Engineer: How does a small protein grip a site where hydrophobic strand side chains lie beside exposed backbone and an acidic tail? That is the problem posed by this inhibitor I9 domain-containing protein from Nocardia.

The target sequence is: MQNDSTVFRVRFIPLIDKPSGEDESEFTSRLKSVGAMVIYGEYPDAVTIGATTQAADHIAELPFVRTVDVVIED

The starting minibinder, 91 residues long, is: SLFLNNAGNFEELFEGLTDSIFRVLKSHPESVSRKEIVRLVRREFPNVTRNLVKVIIRLMVKHGAIVEESPGSKRFRYSEGGDEKWEEYLQ

Backbone model:
Amino acid sequence: MQNDSTVFRVRFIPLIDKPSGEDESEFTSRLKSVGAMVIYGEYPDAVTIGATTQAADHIAELPFVRTVDVVIED
Amino acid sequence: SLFLNNAGNFEELFEGLTDSIFRVLKSHPESVSRKEIVRLVRREFPNVTRNLVKVIIRLMVKHGAIVEESPGSKRFRYSEGGDEKWEEYLQ
């Protein structure tokens, strides 16, 4: 159940300065390290990922990530 | 466990799920309900949520890999040239 894979929407903290290449690289690296994948979307826009809940929690720990919410498909 | 999921990272799972959806639809002469697609796919991949399969179906429809029989019907069929359109999207 909690280890099942599902879909999450990742939103980033609004950019006051400009898109950060360092943050984008850290996001990409974190996805790989936790076994998650971008399904669609691109940093710094909202990104939809596939992940376990545990993996999504680790994505949510990133300081430039605002929210990570499960996506429900009707 | 985490080690099994590490080896099966979501990228590999995603490919397996899309392959399974294609197999289900190609093996049925008529459209297939979303519920039945989800059931058959999850039989093969018991550690994915129904929601994940539904999202992938919607994505495959959006990119022309499969077709919803009519808007809102929740019944799907394989689309001619669908594998090629899907491969193009995944690049």

Analyst: All structures and binding outcomes here come from computation, not measurement. Every edit is in the binder, and each variant is built on and compared with the reference, the best design so far.

Engineer: What does Phe10Val+Leu59Asn do?

Analyst: It ranks far worse. In helix 1, binder Phe10 lies against target Ser5, Ala36, Met37, Ile39 and Gly50, while binder Leu59 grazes target Ile39 and Tyr40. The variant has no reliable placement, so lost hydrophobic surface is only a plausible cause.

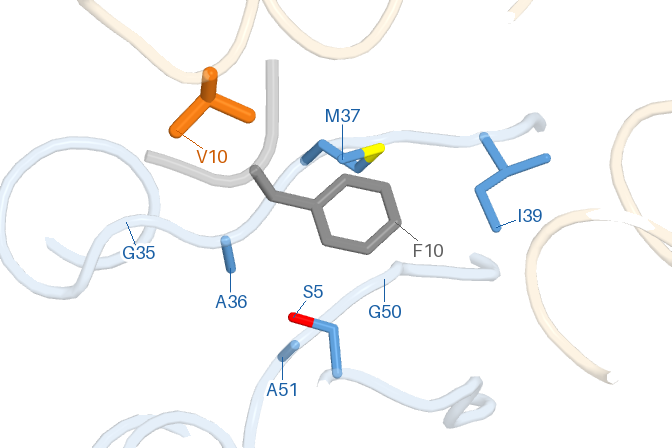
Phe10Val is shown near target Ala36, Met37 and Ile39, with the old side chain gray, the new one orange and target residues blue. In every panel, a dashed line is a polar contact in that particular model; the text counts only contacts that most of the models share.

Engineer: And Glu11Gln+Val48Ile+Leu52Met?

Analyst: This is predicted to be severely damaging. The edited residues keep their contacts, but binder Phe10 and Asn47 lose their backbone hydrogen bonds to target Gly35 and Ser5, respectively. Even conservative edits may together disturb backbone pairing.

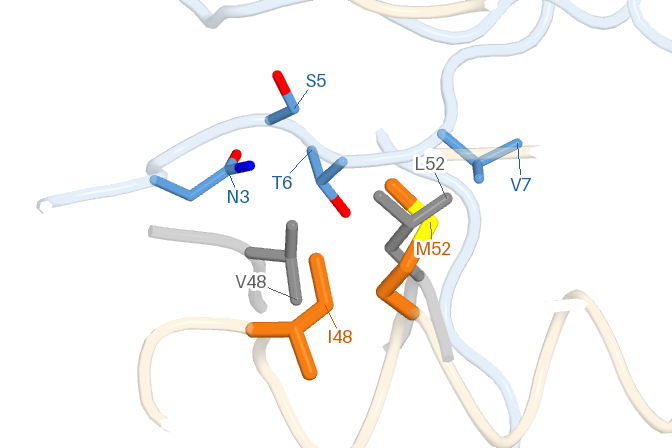
Leu52Met and Val48Ile appear with target Ser5, Thr6 and Val7.

Engineer: How does Glu11Lys+Asn51Asp+Arg58Tyr fare?

Analyst: It is predicted to be tolerated, ranking about level. Binder Lys11 still touches target Met37, and binder Asp51 keeps the hydrogen bond to the target backbone at Glu73 but not Val71. Position 58 loses its salt bridge to target Glu73, perhaps offset by a new bond from binder Lys54 to that residue's backbone.

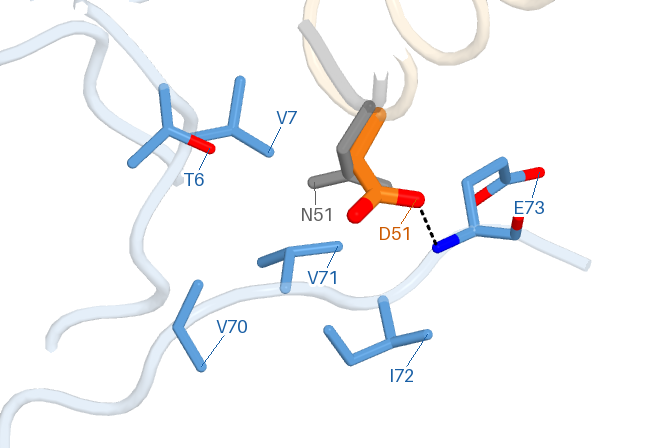
Asn51Asp is shown beside target Val71, Ile72 and Glu73.

Engineer: What about Lys54Phe+Lys74Arg?

Analyst: It ranks lower. Binder Phe54 rests against target Glu73 as lysine does, and binder Arg74 gains a hydrogen bond to the backbone of target Asp74. Removing a positive charge beside the acidic tail may outweigh that gain.

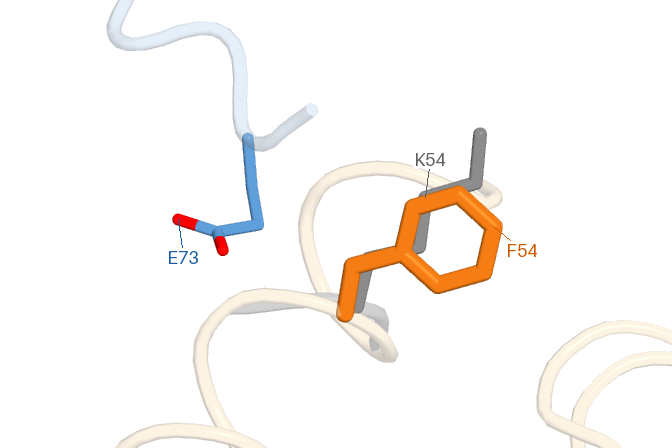
Lys54Phe is shown with target Glu73.

Engineer: What happens with Phe10Trp+Arg58Asn?

Analyst: The pair is expected to reduce affinity sharply. Binder Trp10 loses target Ile39 and the backbone bond to target Gly35, suggesting that the larger ring fits poorly. Binder Asn58 also trades the salt bridge with target Glu73 for a hydrogen bond, so either edit could be responsible.

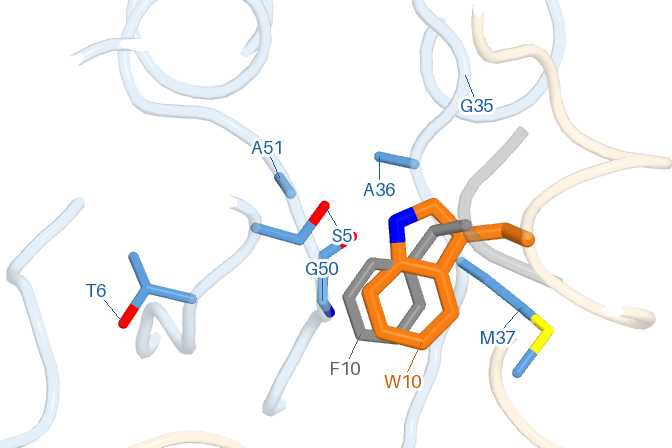
Phe10Trp appears among target Gly35, Ala36, Met37 and Gly50.

Engineer: And Asn5Ser+Asn47Lys?

Analyst: The ranking is essentially unchanged. Binder position 5 has no persistent contact either way. Binder Lys47 retains the bond to target Ser5, which joins backbone to backbone and so presumably depends little on the side chain.

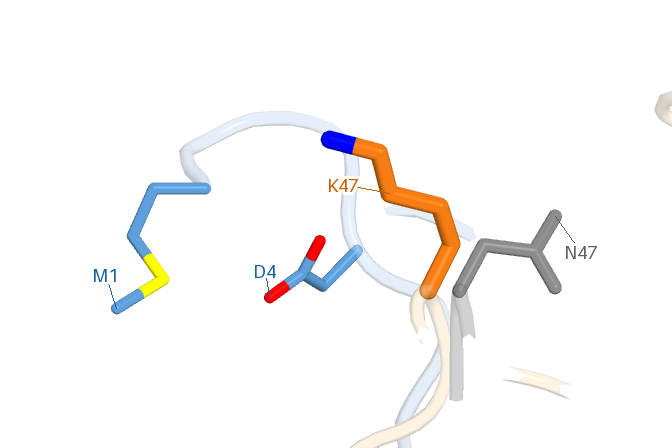
Asn47Lys is drawn near target Met1 and Asp4.

Engineer: Where does Val48Tyr+Asn51Leu+Lys54Arg rank?

Analyst: Far lower. Binder Leu51 lies against target Val7, Val71 and Glu73, but its side chain cannot hydrogen-bond to their backbone. Binder Tyr48 settles against target Ser5, while binder Arg54 scarcely reaches target Glu73. The binder shifts, and its Arg34 loses a bond to the backbone of target Asp74. New packing seems a poor substitute for these polar anchors.

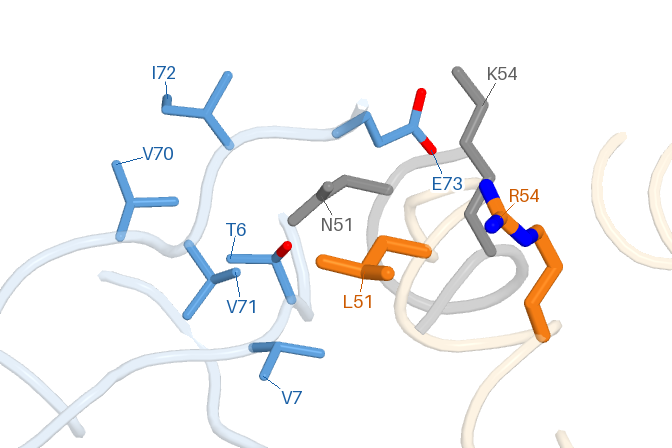
Asn51Leu and Lys54Arg appear with target Val7, Val71 and Glu73.

Engineer: What comes of Leu13Phe+Leu52Asp+Arg58Lys?

Analyst: It is predicted to be highly damaging, and no dependable bound arrangement emerges. In the reference, binder Leu52 covers target Ser5, Thr6 and Val7. Burying a carboxylate there would probably be costly, though the other edits may contribute.

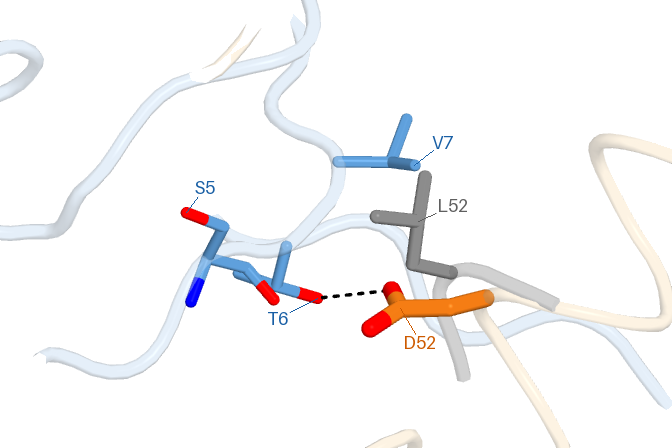
Leu52Asp is shown against target Ser5, Thr6 and Val7.

Engineer: How about Asn9Ser+Asn51Phe?

Analyst: That ranks much worse. Binder position 9 still only brushes target Gly35. Binder Phe51, like leucine, exchanges hydrogen bonds for contact with target Val7, Val71 and Glu73. Again the binder moves and its Arg34 releases target Asp74, suggesting that a polar residue at 51 helps align the tail.

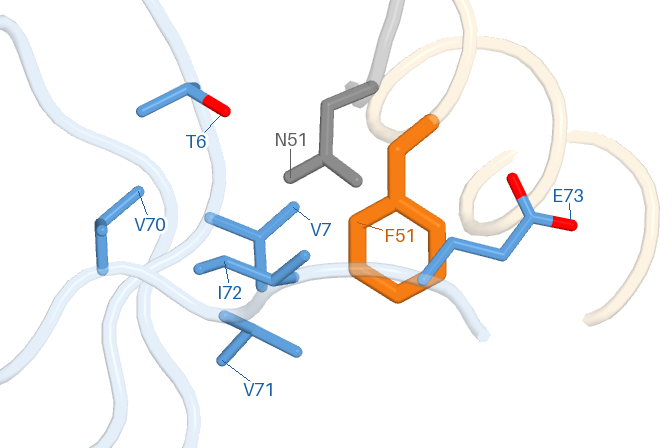
Asn51Phe is drawn with target Val7, Val71 and Glu73.

Engineer: What does Phe10Met+Arg58Lys do?

Analyst: It is expected to enhance affinity and becomes the reference. Binder Met10 keeps the backbone bond to target Gly35 and contact with Ala36, Met37 and Gly50, giving up Ser5 and Ile39. Binder Val55 now reaches target Ile39, although binder Tyr89 loses its bond there. Binder Lys58 preserves the salt bridge. Flexible methionine may fit the patch more comfortably, but neither edit is isolated.

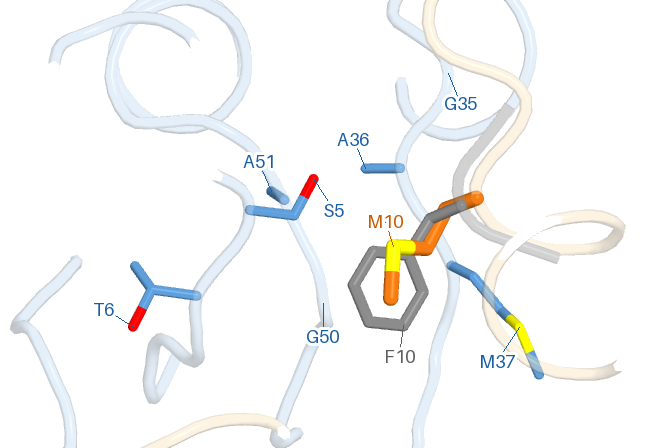
Phe10Met appears among target Gly35, Ala36, Met37 and Gly50.

Engineer: And Phe14Glu+Lys54Glu+Lys74Arg?

Analyst: This ranks far lower, with no trustworthy docked structure. In the reference, binder Phe14 contacts target Met37 and binder Lys54 contacts target Glu73. The glutamates probably put charge against a hydrophobic side chain and acid against acid.

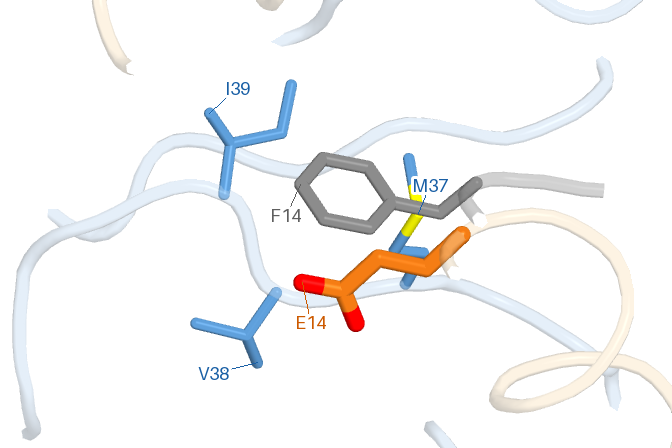
Phe14Glu is shown near target Met37, Val38 and Ile39.

Engineer: How does Arg50Lys+Lys58Arg compare?

Analyst: It ranks about the same, so the reference stands. Binder position 50 has no lasting contact with either side chain. Binder Arg58 keeps the salt bridge, adding packing against target Glu73 and a hydrogen bond to target Tyr40, without evident benefit.

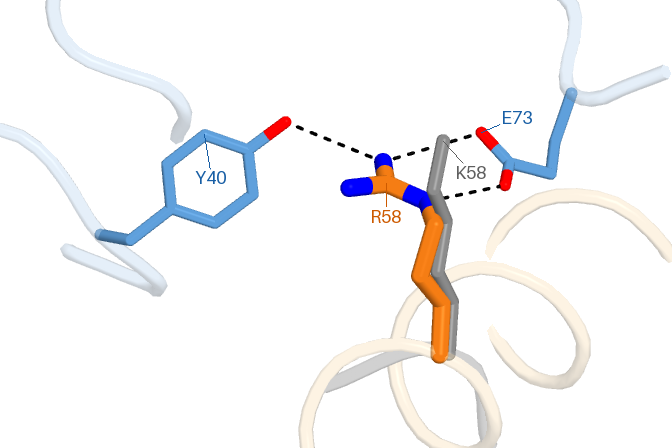
Lys58Arg is drawn with target Tyr40 and Glu73.

Engineer: What about Ser31Pro+Asn51Asp+Val61Ala?

Analyst: This is predicted to be advantageous, and all three edits enter the reference. Binder Asp51 still touches target Ile72 and bonds to the backbone of target Glu73, but loses the bond to target Val71. Binder Leu52 loses target Val7, and binder positions 31 and 61 have no stable contacts before or after. The contacts don't explain the gain, and Asn51Asp also occurs in an earlier, neutral variant.

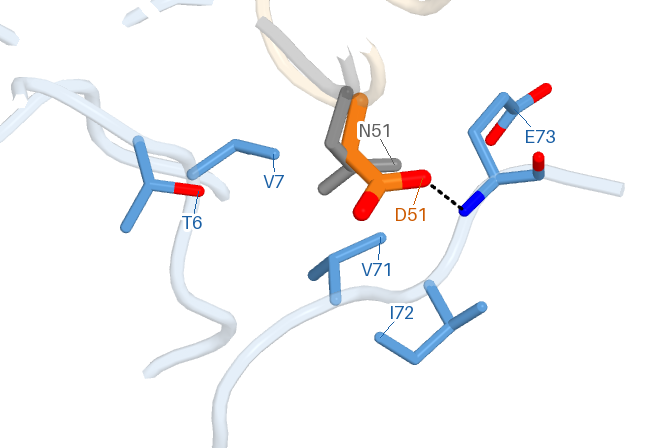
Asn51Asp appears beside target Val71, Ile72 and Glu73.

Engineer: What happens with Thr18Val+Lys58Arg+Lys74Arg?

Analyst: Predicted affinity hardly changes, and the edits are not kept. Binder position 18 still makes no regular contact. The arginines add hydrogen bonds to target Tyr40 and the backbone of target Asp74, so again extra bonds bring no clear advantage.

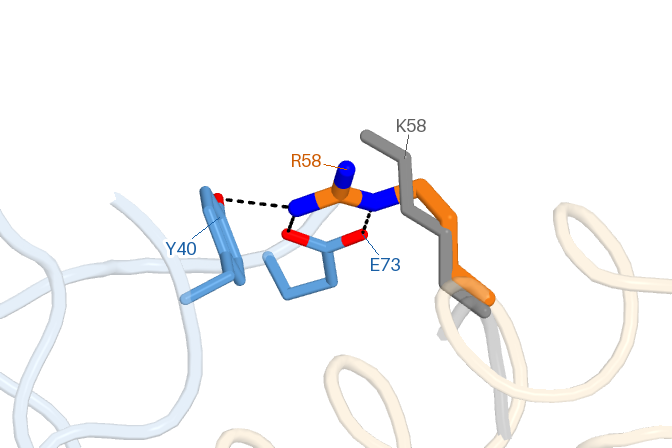
Lys58Arg is shown alongside target Tyr40 and Glu73.

Engineer: And Ala7Tyr+Asp51Tyr?

Analyst: Together they are expected to reduce affinity greatly. Binder position 7 loses its glancing contact with target Gly35. Binder Tyr51 leans on target Val7, Val71 and Glu73 without aspartate's hydrogen bond, and the binder's Arg34 bond and Lys58 salt bridge disappear. As with leucine and phenylalanine, bulk here appears to disrupt the hold on the tail.

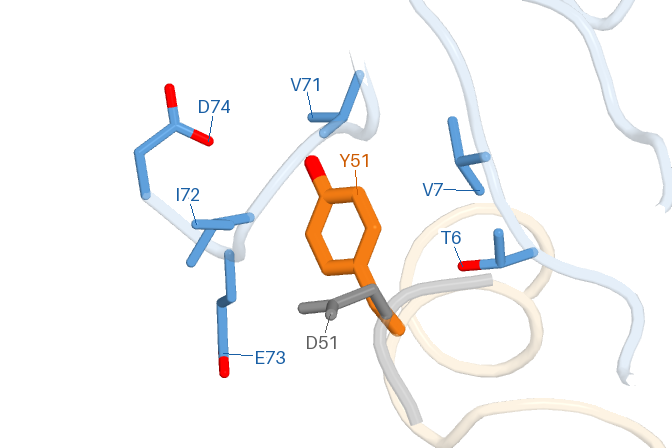
Asp51Tyr is drawn with target Val7, Val71, Glu73 and Asp74.

Engineer: How does Asn9Gln+Leu59Ala fare?

Analyst: It ranks worse. Binder Leu59 rests on target Tyr40 in the reference, whereas alanine only skims target Ile39 and Tyr40. Binder position 9 loses its faint contact with target Gly35. The lost leucine packing may be the cause, despite gains elsewhere such as binder Tyr89 bonding again to target Ile39.

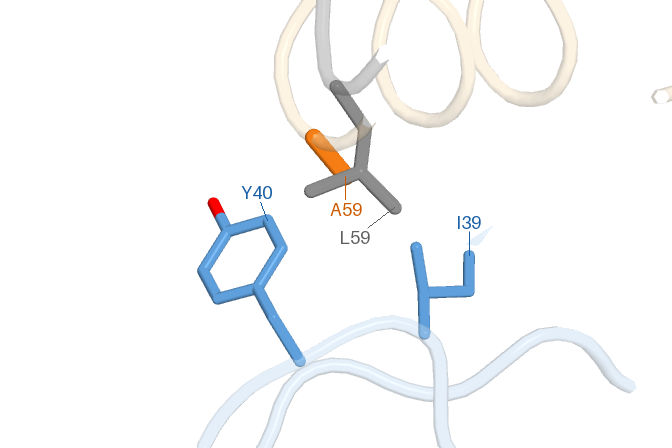
Leu59Ala appears next to target Ile39 and Tyr40.

Engineer: Which design ranks highest overall?

Analyst: The one carrying Phe10Met+Ser31Pro+Asn51Asp+Arg58Lys+Val61Ala. It ranks far better than the start, and its interface is predicted with confidence.

Its sequence is: SLFLNNAGNMEELFEGLTDSIFRVLKSHPEPVSRKEIVRLVRREFPNVTRDLVKVIIKLMAKHGAIVEESPGSKRFRYSEGGDEKWEEYLQ

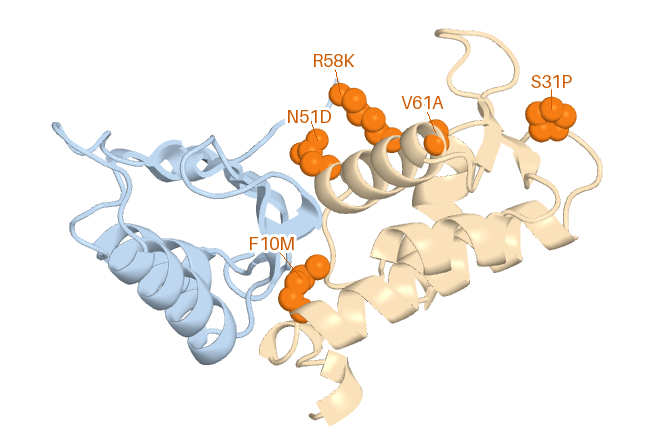
The whole final complex shows the target in pale blue and the binder in pale orange, with side chains that differ from the start as orange spheres.

Engineer: So what does this target want from a binder?

Analyst: The predictions favor hydrophobic cover for its strands: binder Met10 and Phe14 on target Met37, binder Leu52 on target Ser5 and Thr6, binder Val55 on target Val7 and Ile39, and binder Leu59 on target Tyr40. They also favor intact backbone pairing, from binder position 10 to target Gly35 and from binder positions 47 and 49 to target Ser5.

At the acidic tail, they prefer a small polar residue, aspartate or asparagine, at binder position 51, with binder Arg34 bonding to target Asp74 and binder Lys54 beside target Glu73. Lysine or arginine at binder position 58 supplies a salt bridge, though one variant holds level without it.

The cautions are inferences from combined edits. In the binder, the predictions disfavor valine or tryptophan at 10, bulky side chains at 51, acids at 14 or 52, loss of positive charge at 54, and a small or polar replacement for Leu59.